Target, an Abi-like protein from Fusobacteriales: MIMVRDEFLTFKEQVKLFKDRGMIITDEEKAEKVLQFINYYKLKECSLPYFKNGQYIQDITFDEILTRFYENKNLRINLLRLTEKVEISLKTKFSYLIGEKFGAYGYLDFYK

Starting minibinder: SFLAALKIVIQILSSYVRYQLRILAEAAEDEDEEDEVADFMDDETKELERLLRRLQRWYDLIQAIEQ

Modelled complex:
């Protein structure tokens, strides 16, 4: 159950809301089960490129929105992993440059 | 070069974040029937803005290193 327009909506009511706004949902039981695991707000957000003037356009289906959700989720996870690798690389490079100039030159020369 | 490759990666990440921010901003300008979705999107906007600032900081650091 989730709040929408100041009302708490069941999963069945959330599916009805998507349908009433023009989303094509062929398997409503599947959509209800999906909404138990994926927040209504997240699916609504993923659907916004297809939501104009209070109606879904281009005959968008629930399954297409679900596909977009997982694609965006996978892309975000990979981009965050890449961001972490960039951070580690920059910290490593910066630490090397600082050590070379200020604190480890004698030590490095010793091992040459 | 490695630092040039990192700048490209940061630019790609920044472009993705700016795209998501634009989608959220355009949706917030439309007449919206769902205040709760707008509040959720506002929180997400703040998180994405923080990420974008972090990416800009890393980009500026690379520029400084290249001097």
């Amino acid at each position: 159950m989730i709040m929408v327009r100041d009302e708490f909506l069941t999963f069945k009511e959330q599916v009805k809301l998507f349908k009433d706004r023009g989303m094509i949902i062929t398997d409503e039981e599947k959509a209800e089960k999906v909404l138990q695991f994926i927040n209504y707000y997240k699916l609504k957000e993923c659907s916004l490129p297809y939501f104009k003037n209070g109606q879904y356009i281009q005959d968008i289906t629930f399954d297409e929105i679900l596909t977009r959700f997982y694609e965006n989720k996978n892309l975000r996870i990979n981009l965050l992993r890449l961001t972490e690798k960039v951070e580690i690389s920059l910290k490593t490079k910066f630490s090397y440059l600082i050590g070379e100039k200020f604190g480890a030159y004698g030590y490095l020369d010793f091992y040459k | 070069s490695f630092l040039a490759a990192l700048k490209i990666v940061i630019q790609i990440l920044s472009s993705y974040v700016r795209y998501q921010l634009r989608i959220l901003a355009e949706a917030a300008e439309d007449e919206d029937e769902e205040d709760e979705v707008a509040d959720f999107m506002d929180d997400e906007t703040k998180e994405l803005e923080r990420l974008l600032r972090r990416l800009q900081r890393w980009y500026d650091l690379i520029q400084a290193i290249e001097q």

The binder's two helices lie across a mostly helical site. One stretch, target L75 to L97, mixes hydrophobic side chains with charged ones, and another runs from Y40 to L48, near R21. All structures and binding outcomes here are computed, not measured.

Q: Binder Y16 rests against target L75 and L79. Does Y16->L improve the predicted fit?

A: No, predicted binding is about the same, so the parent sequence stays. Leucine keeps only L79, suggesting the ring is dispensable.

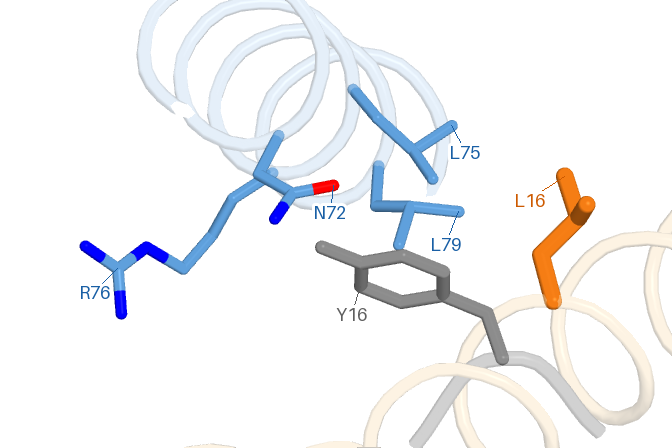
Y16->L near target L75 and L79, with the old side chain gray, the new one orange and target residues blue. The close-ups each come from a single predicted structure, whose polar contacts are dashed; only those that persist from model to model count as bonds in the text.

Q: Binder W58 lies against target E87 and L90. Does W58->A make the modelled binder less sticky?

A: No, it is predicted to be about equally sticky, and is not kept. Alanine only grazes target V86 and L90, so the large ring apparently adds little.

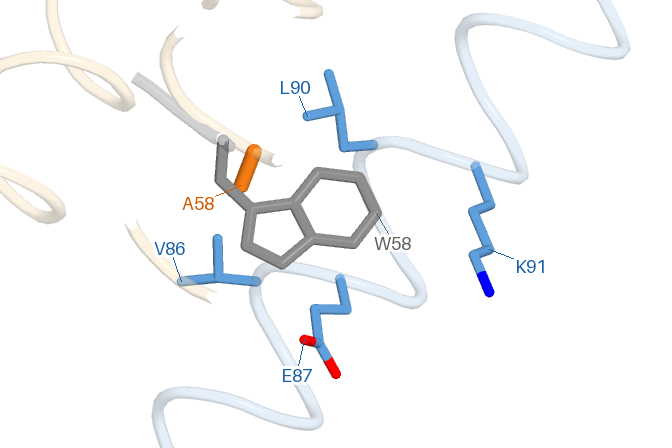
W58->A near target V86, E87 and L90.

Q: Binder L3 has no steady contact, while E44 forms a salt bridge with target R76 close to the like-charged E45. Does L3->F/E44->N compromise predicted binding?

A: Yes, predicted binding suffers, and the pair is dropped. The binder's placement becomes uncertain, leaving no reliable contacts to show which substitution is responsible.

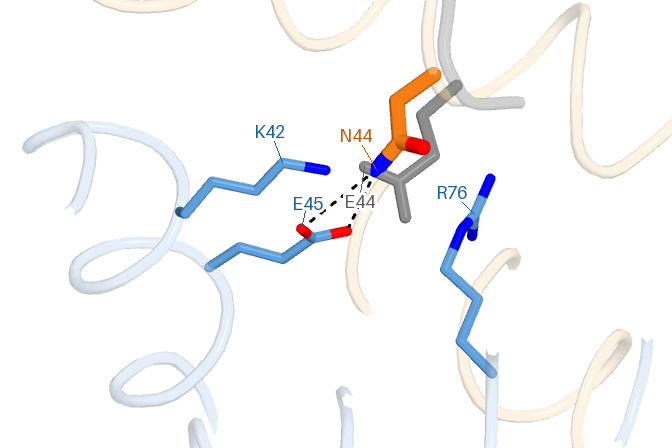
E44->N near target K42, E45 and R76.

Q: Binder R54 forms a salt bridge with target E87. Does R54->E improve modelled complementarity?

A: No, predicted binding worsens, and the parent sequence stays. No dependable pose emerges, plausibly because an attraction has become a repulsion.

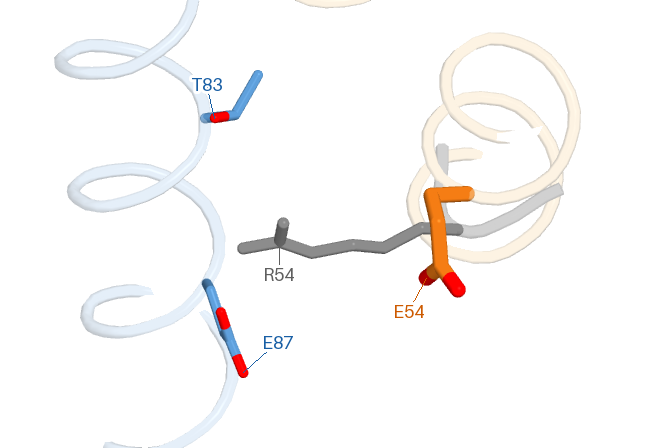
R54->E near target T83 and E87.

Q: Binder L6, on the first helix, touches target V86, S89 and L90. Is L6->E expected to loosen the grip?

A: No, the predicted grip tightens, and this becomes the parent sequence. Glutamate keeps those contacts, hydrogen bonds to target S89 and forms a salt bridge with K93. It probably suits this spot by offering both a carbon stem and a charged tip.

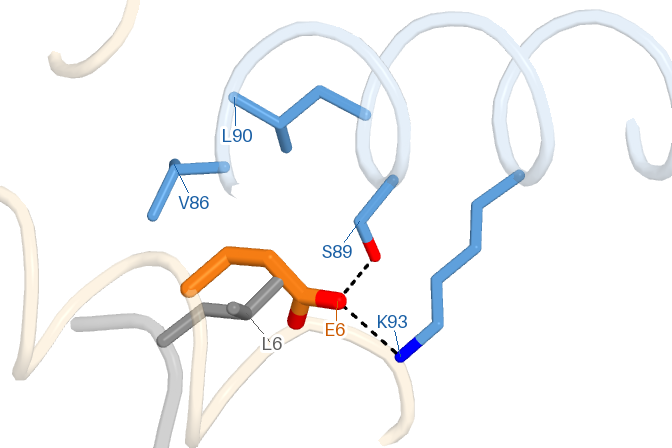
L6->E near target V86, S89, L90 and K93.

Q: Binder E44 now pairs with target K42 and R76, still beside E45. Does E44->Q undermine predicted binding?

A: No, predicted binding is essentially intact, and E44 stays. Glutamine merely brushes target E45, so lost attraction and relieved repulsion may cancel.

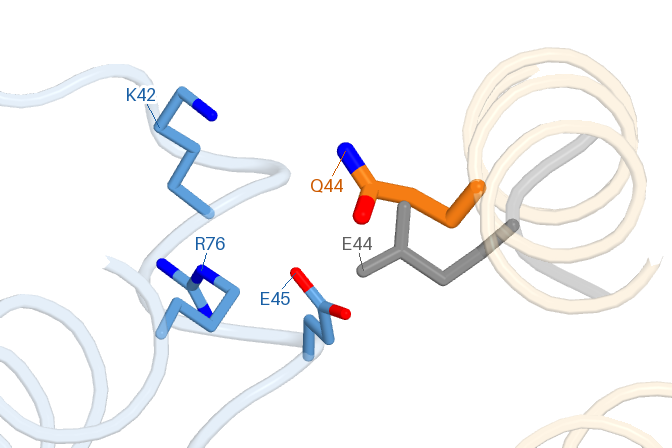
E44->Q near target K42, E45 and R76.

Q: Does shortening that same side chain, with E44->D, improve the predicted fit?

A: Yes, predicted binding improves, and D44 joins the parent sequence. Aspartate keeps the bridge to target K42, loses R76 and remains near E45. Elsewhere, binder V17, V37 and F40 gain contacts. The shorter acid may let the helices settle better, though its own contacts do not explain the gain.

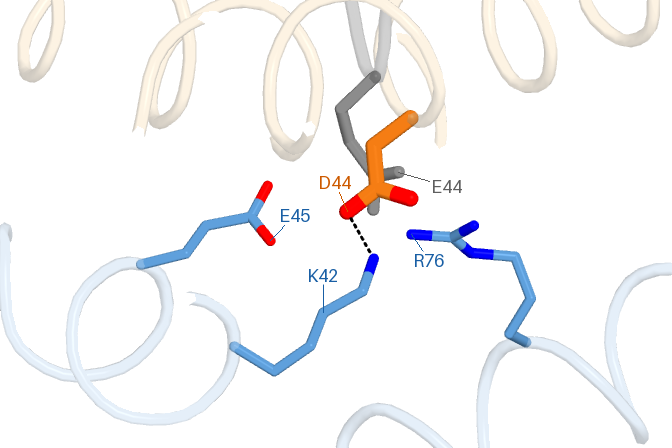
E44->D near target K42, E45 and R76.

Q: Binder E36 touches target Y41 near the like-charged D6, W58 meets target E87, L90 and K91, and I65 meets target F94. Does E36->Y/W58->S/I65->Q reduce predicted stickiness?

A: No, it is about equal, and none is kept. Y36 and S58 make only glancing contact, while Q65 reaches target F94 and L97. Small gains and losses could be offsetting each other.

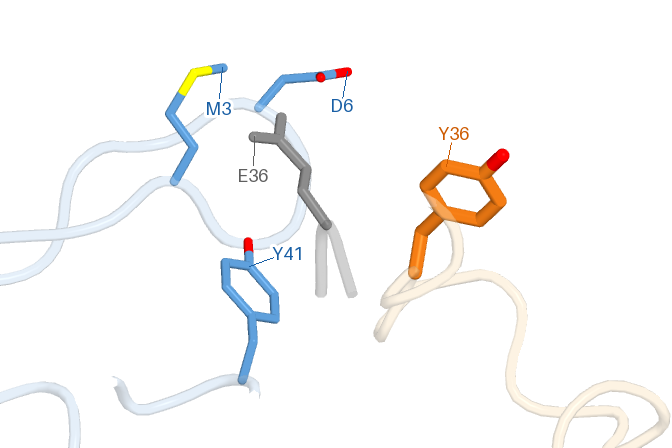
E36->Y near target M3, D6 and Y41.

Q: Binder E34, in the connecting loop, now just skims target R21. Does E34->D compromise modelled binding?

A: No, it holds about level, and E34 stays. Aspartate skims target Y40 and Y41 instead, so neither acid seems to anchor the loop.

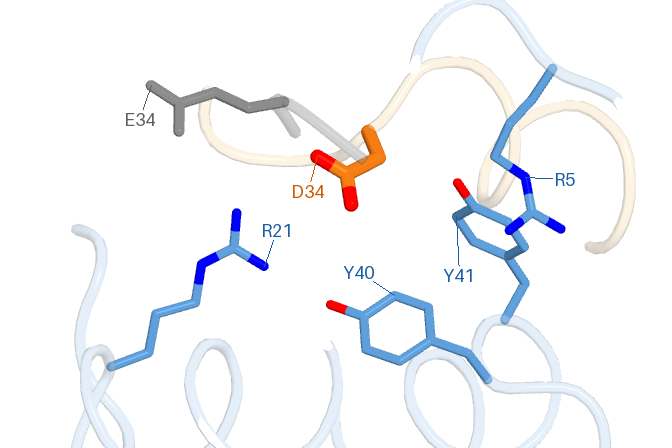
E34->D near target R21, Y40 and Y41.

Q: Binder L3 touches target K93, E6 bonds with target S89 and K93, and D44 pairs with target K42. Does L3->A/E6->D/D44->Y improve predicted complementarity?

A: No, predicted binding is far worse, and all are dropped. A3 makes little contact, and D6 keeps both polar bonds but loses target V86. Y44 leans on target E45 and R76 without a salt bridge. Any of these losses could contribute.

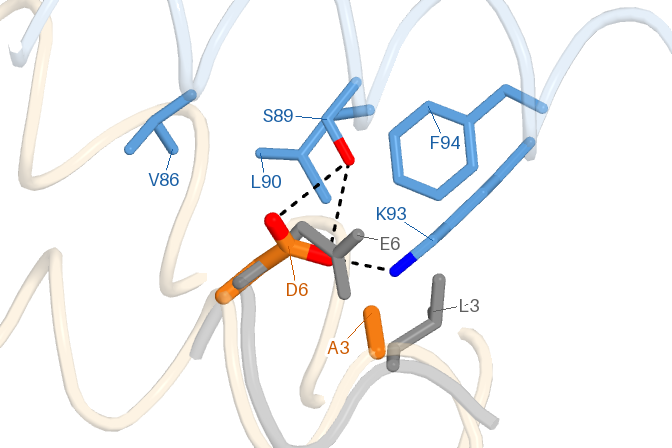
L3->A/E6->D near target V86, S89, L90 and K93.

Q: Binder V9 sits against target V86. With V9->Y, is the binder predicted to be less sticky?

A: No, about equally so, and V9 stays. Tyrosine finds only the same partner, so its extra bulk appears to go unused.

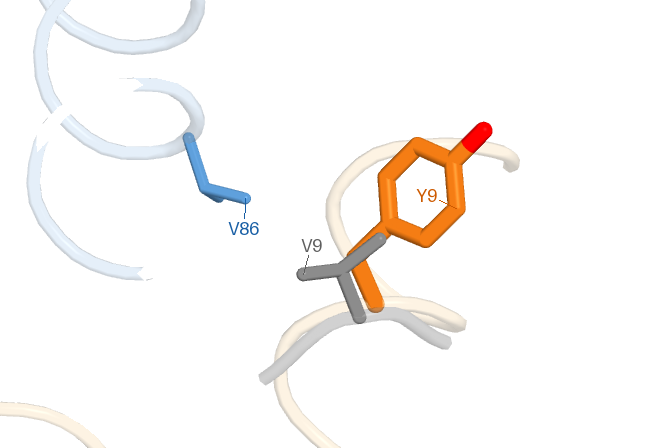
V9->Y beside target V86.

Q: Binder E6 bonds with target S89 and K93, and L55 touches target T83. Does E6->I/L55->V compromise predicted binding?

A: Yes, severely, and the parent sequence stays. The pose shifts, I6 touches only target V86 and L90, and V55 has no steady partner. Losing the polar bonds probably matters, though the shortened residue 55 may share the blame.

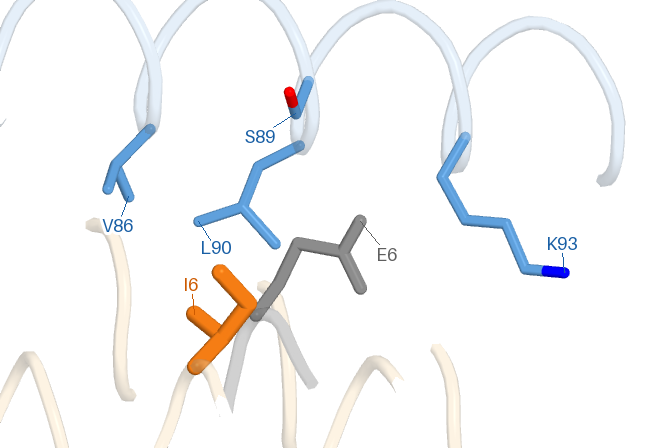
E6->I near target V86, S89, L90 and K93.

Q: Binder L3 touches target K93, F40 covers target N39, Y41 and K42, and W58 contacts target E87, L90 and K91. Does L3->F/F40->S/W58->A improve the modelled fit?

A: Yes, predicted binding improves, and all three enter the parent sequence. F3 spreads over target L90, K93 and L97, S40 hydrogen bonds to target K42 and E45, and A58 grazes L90. W58->A alone was neutral earlier, which points tentatively to the other two without separating them.

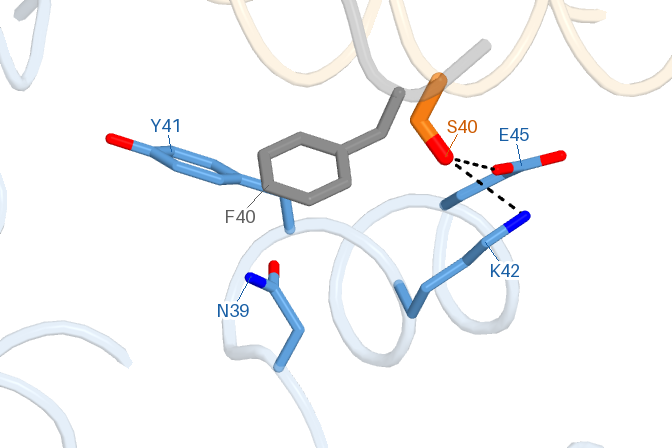
F40->S near target Y41, K42 and E45.

Q: Binder F2 touches target K93 and L97, E33 has no steady partner, and V37 meets target Y41, K44 and E45. Does F2->Y/E33->I/V37->A make the modelled binder less sticky?

A: Yes, predicted stickiness falls, and the set is dropped. Y2 adds a hydrogen bond to the backbone of target K93 but loses L97. I33 brushes target Y41, the only partner A37 retains. Thinner packing is a plausible cause.

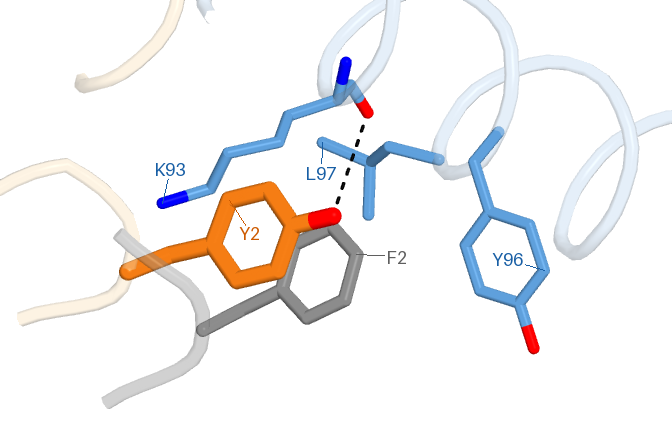
F2->Y near target K93, Y96 and L97.

Q: Binder R54 touches target T83 while pairing with E87. Does R54->Y compromise predicted binding?

A: Yes, it weakens in the model, and R54 stays. Tyrosine touches both residues but cannot form the salt bridge. Together with R54->E, this suggests that the positive charge matters.

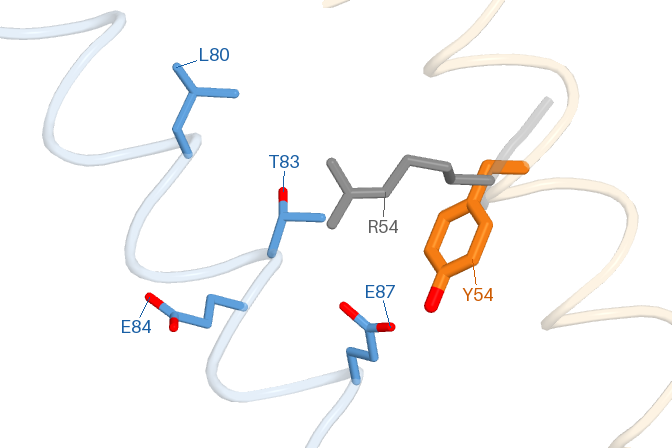
R54->Y near target T83 and E87.

Q: Binder A27 touches target L48, D30 skims target F51, and R54 pairs with target E87. Does A27->W/D30->I/R54->Y improve predicted complementarity?

A: No, predicted binding worsens sharply, and none is kept. W27 reaches target Y41, K44, E45 and L48, and I30 meets F51, but the pose shifts. R54->Y was already unfavorable alone, and the bulky tryptophan may also push the binder out of position.

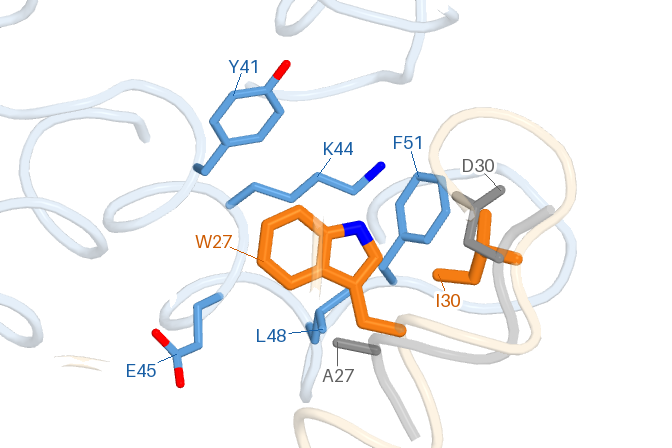
A27->W/D30->I near target K44, E45, L48 and F51, with the old binder laid onto the new pose.

Q: Binder F3 covers target L90, K93 and L97, E33 is unpartnered, and E34 pairs with target R21. Does F3->L/E33->D/E34->F lower predicted stickiness?

A: No, it is about equal, and the parent sequence stays. L3 loses target L97 and F34 has no steady contact, but D33 forms salt bridges with target R5 and R21, perhaps compensating.

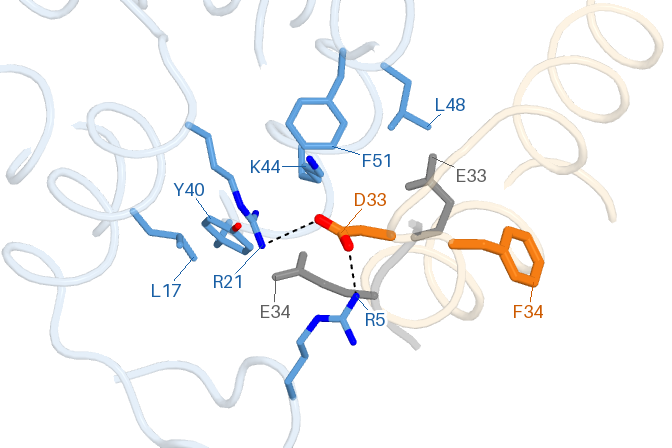
E33->D/E34->F near target R5, R21 and Y40.

Q: Binder Y16 touches target L75 and L79, while E33 still lacks a steady partner. Does Y16->I/E33->L compromise predicted binding?

A: It doesn't; predicted binding strengthens, and both are kept. I16 retains both leucines, L33 finds target L48, and binder E31 gains target F51. Better hydrophobic coverage may be the reason, though neither substitution is isolated.

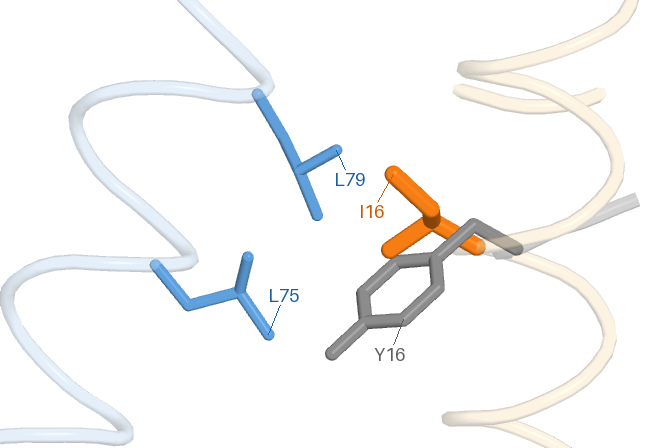
Y16->I beside target L75 and L79.

The best design carries L3->F/L6->E/Y16->I/E33->L/F40->S/E44->D/W58->A. Its modelled interface is confident, and it is predicted to bind far better than the start.

Final sequence: SFFAAEKIVIQILSSIVRYQLRILAEAAEDEDLEDEVADSMDDDTKELERLLRRLQRAYDLIQAIEQ

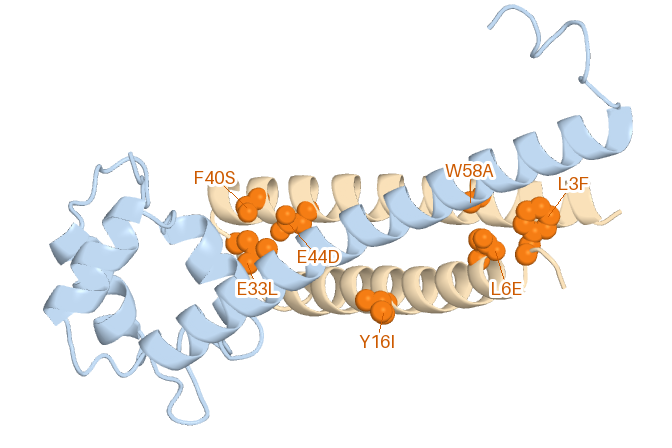
The final complex, with the target pale blue, the binder pale orange and the changed side chains as orange spheres.

The predictions favor hydrophobic coverage held in place by a few polar pairs. Binder F2, F3, V9, I10, L13, I16 and L51 cover the target's nonpolar surface from L75 to L97, while A27, L33, V37 and M41 meet the stretch from Y41 to L48. The clearest preferences are glutamate at binder position 6 for target S89 and K93, aspartate at 44 for target K42, and arginine at 54 for target E87. Serine at binder 40 belongs to a favorable combination, and position 58 needs no large ring.

The predictions argue against removing or reversing the charge at 54. Less certainly, since these came in combinations, they discourage replacing E6, shrinking V37 or L55, and adding bulk at 27 or 44.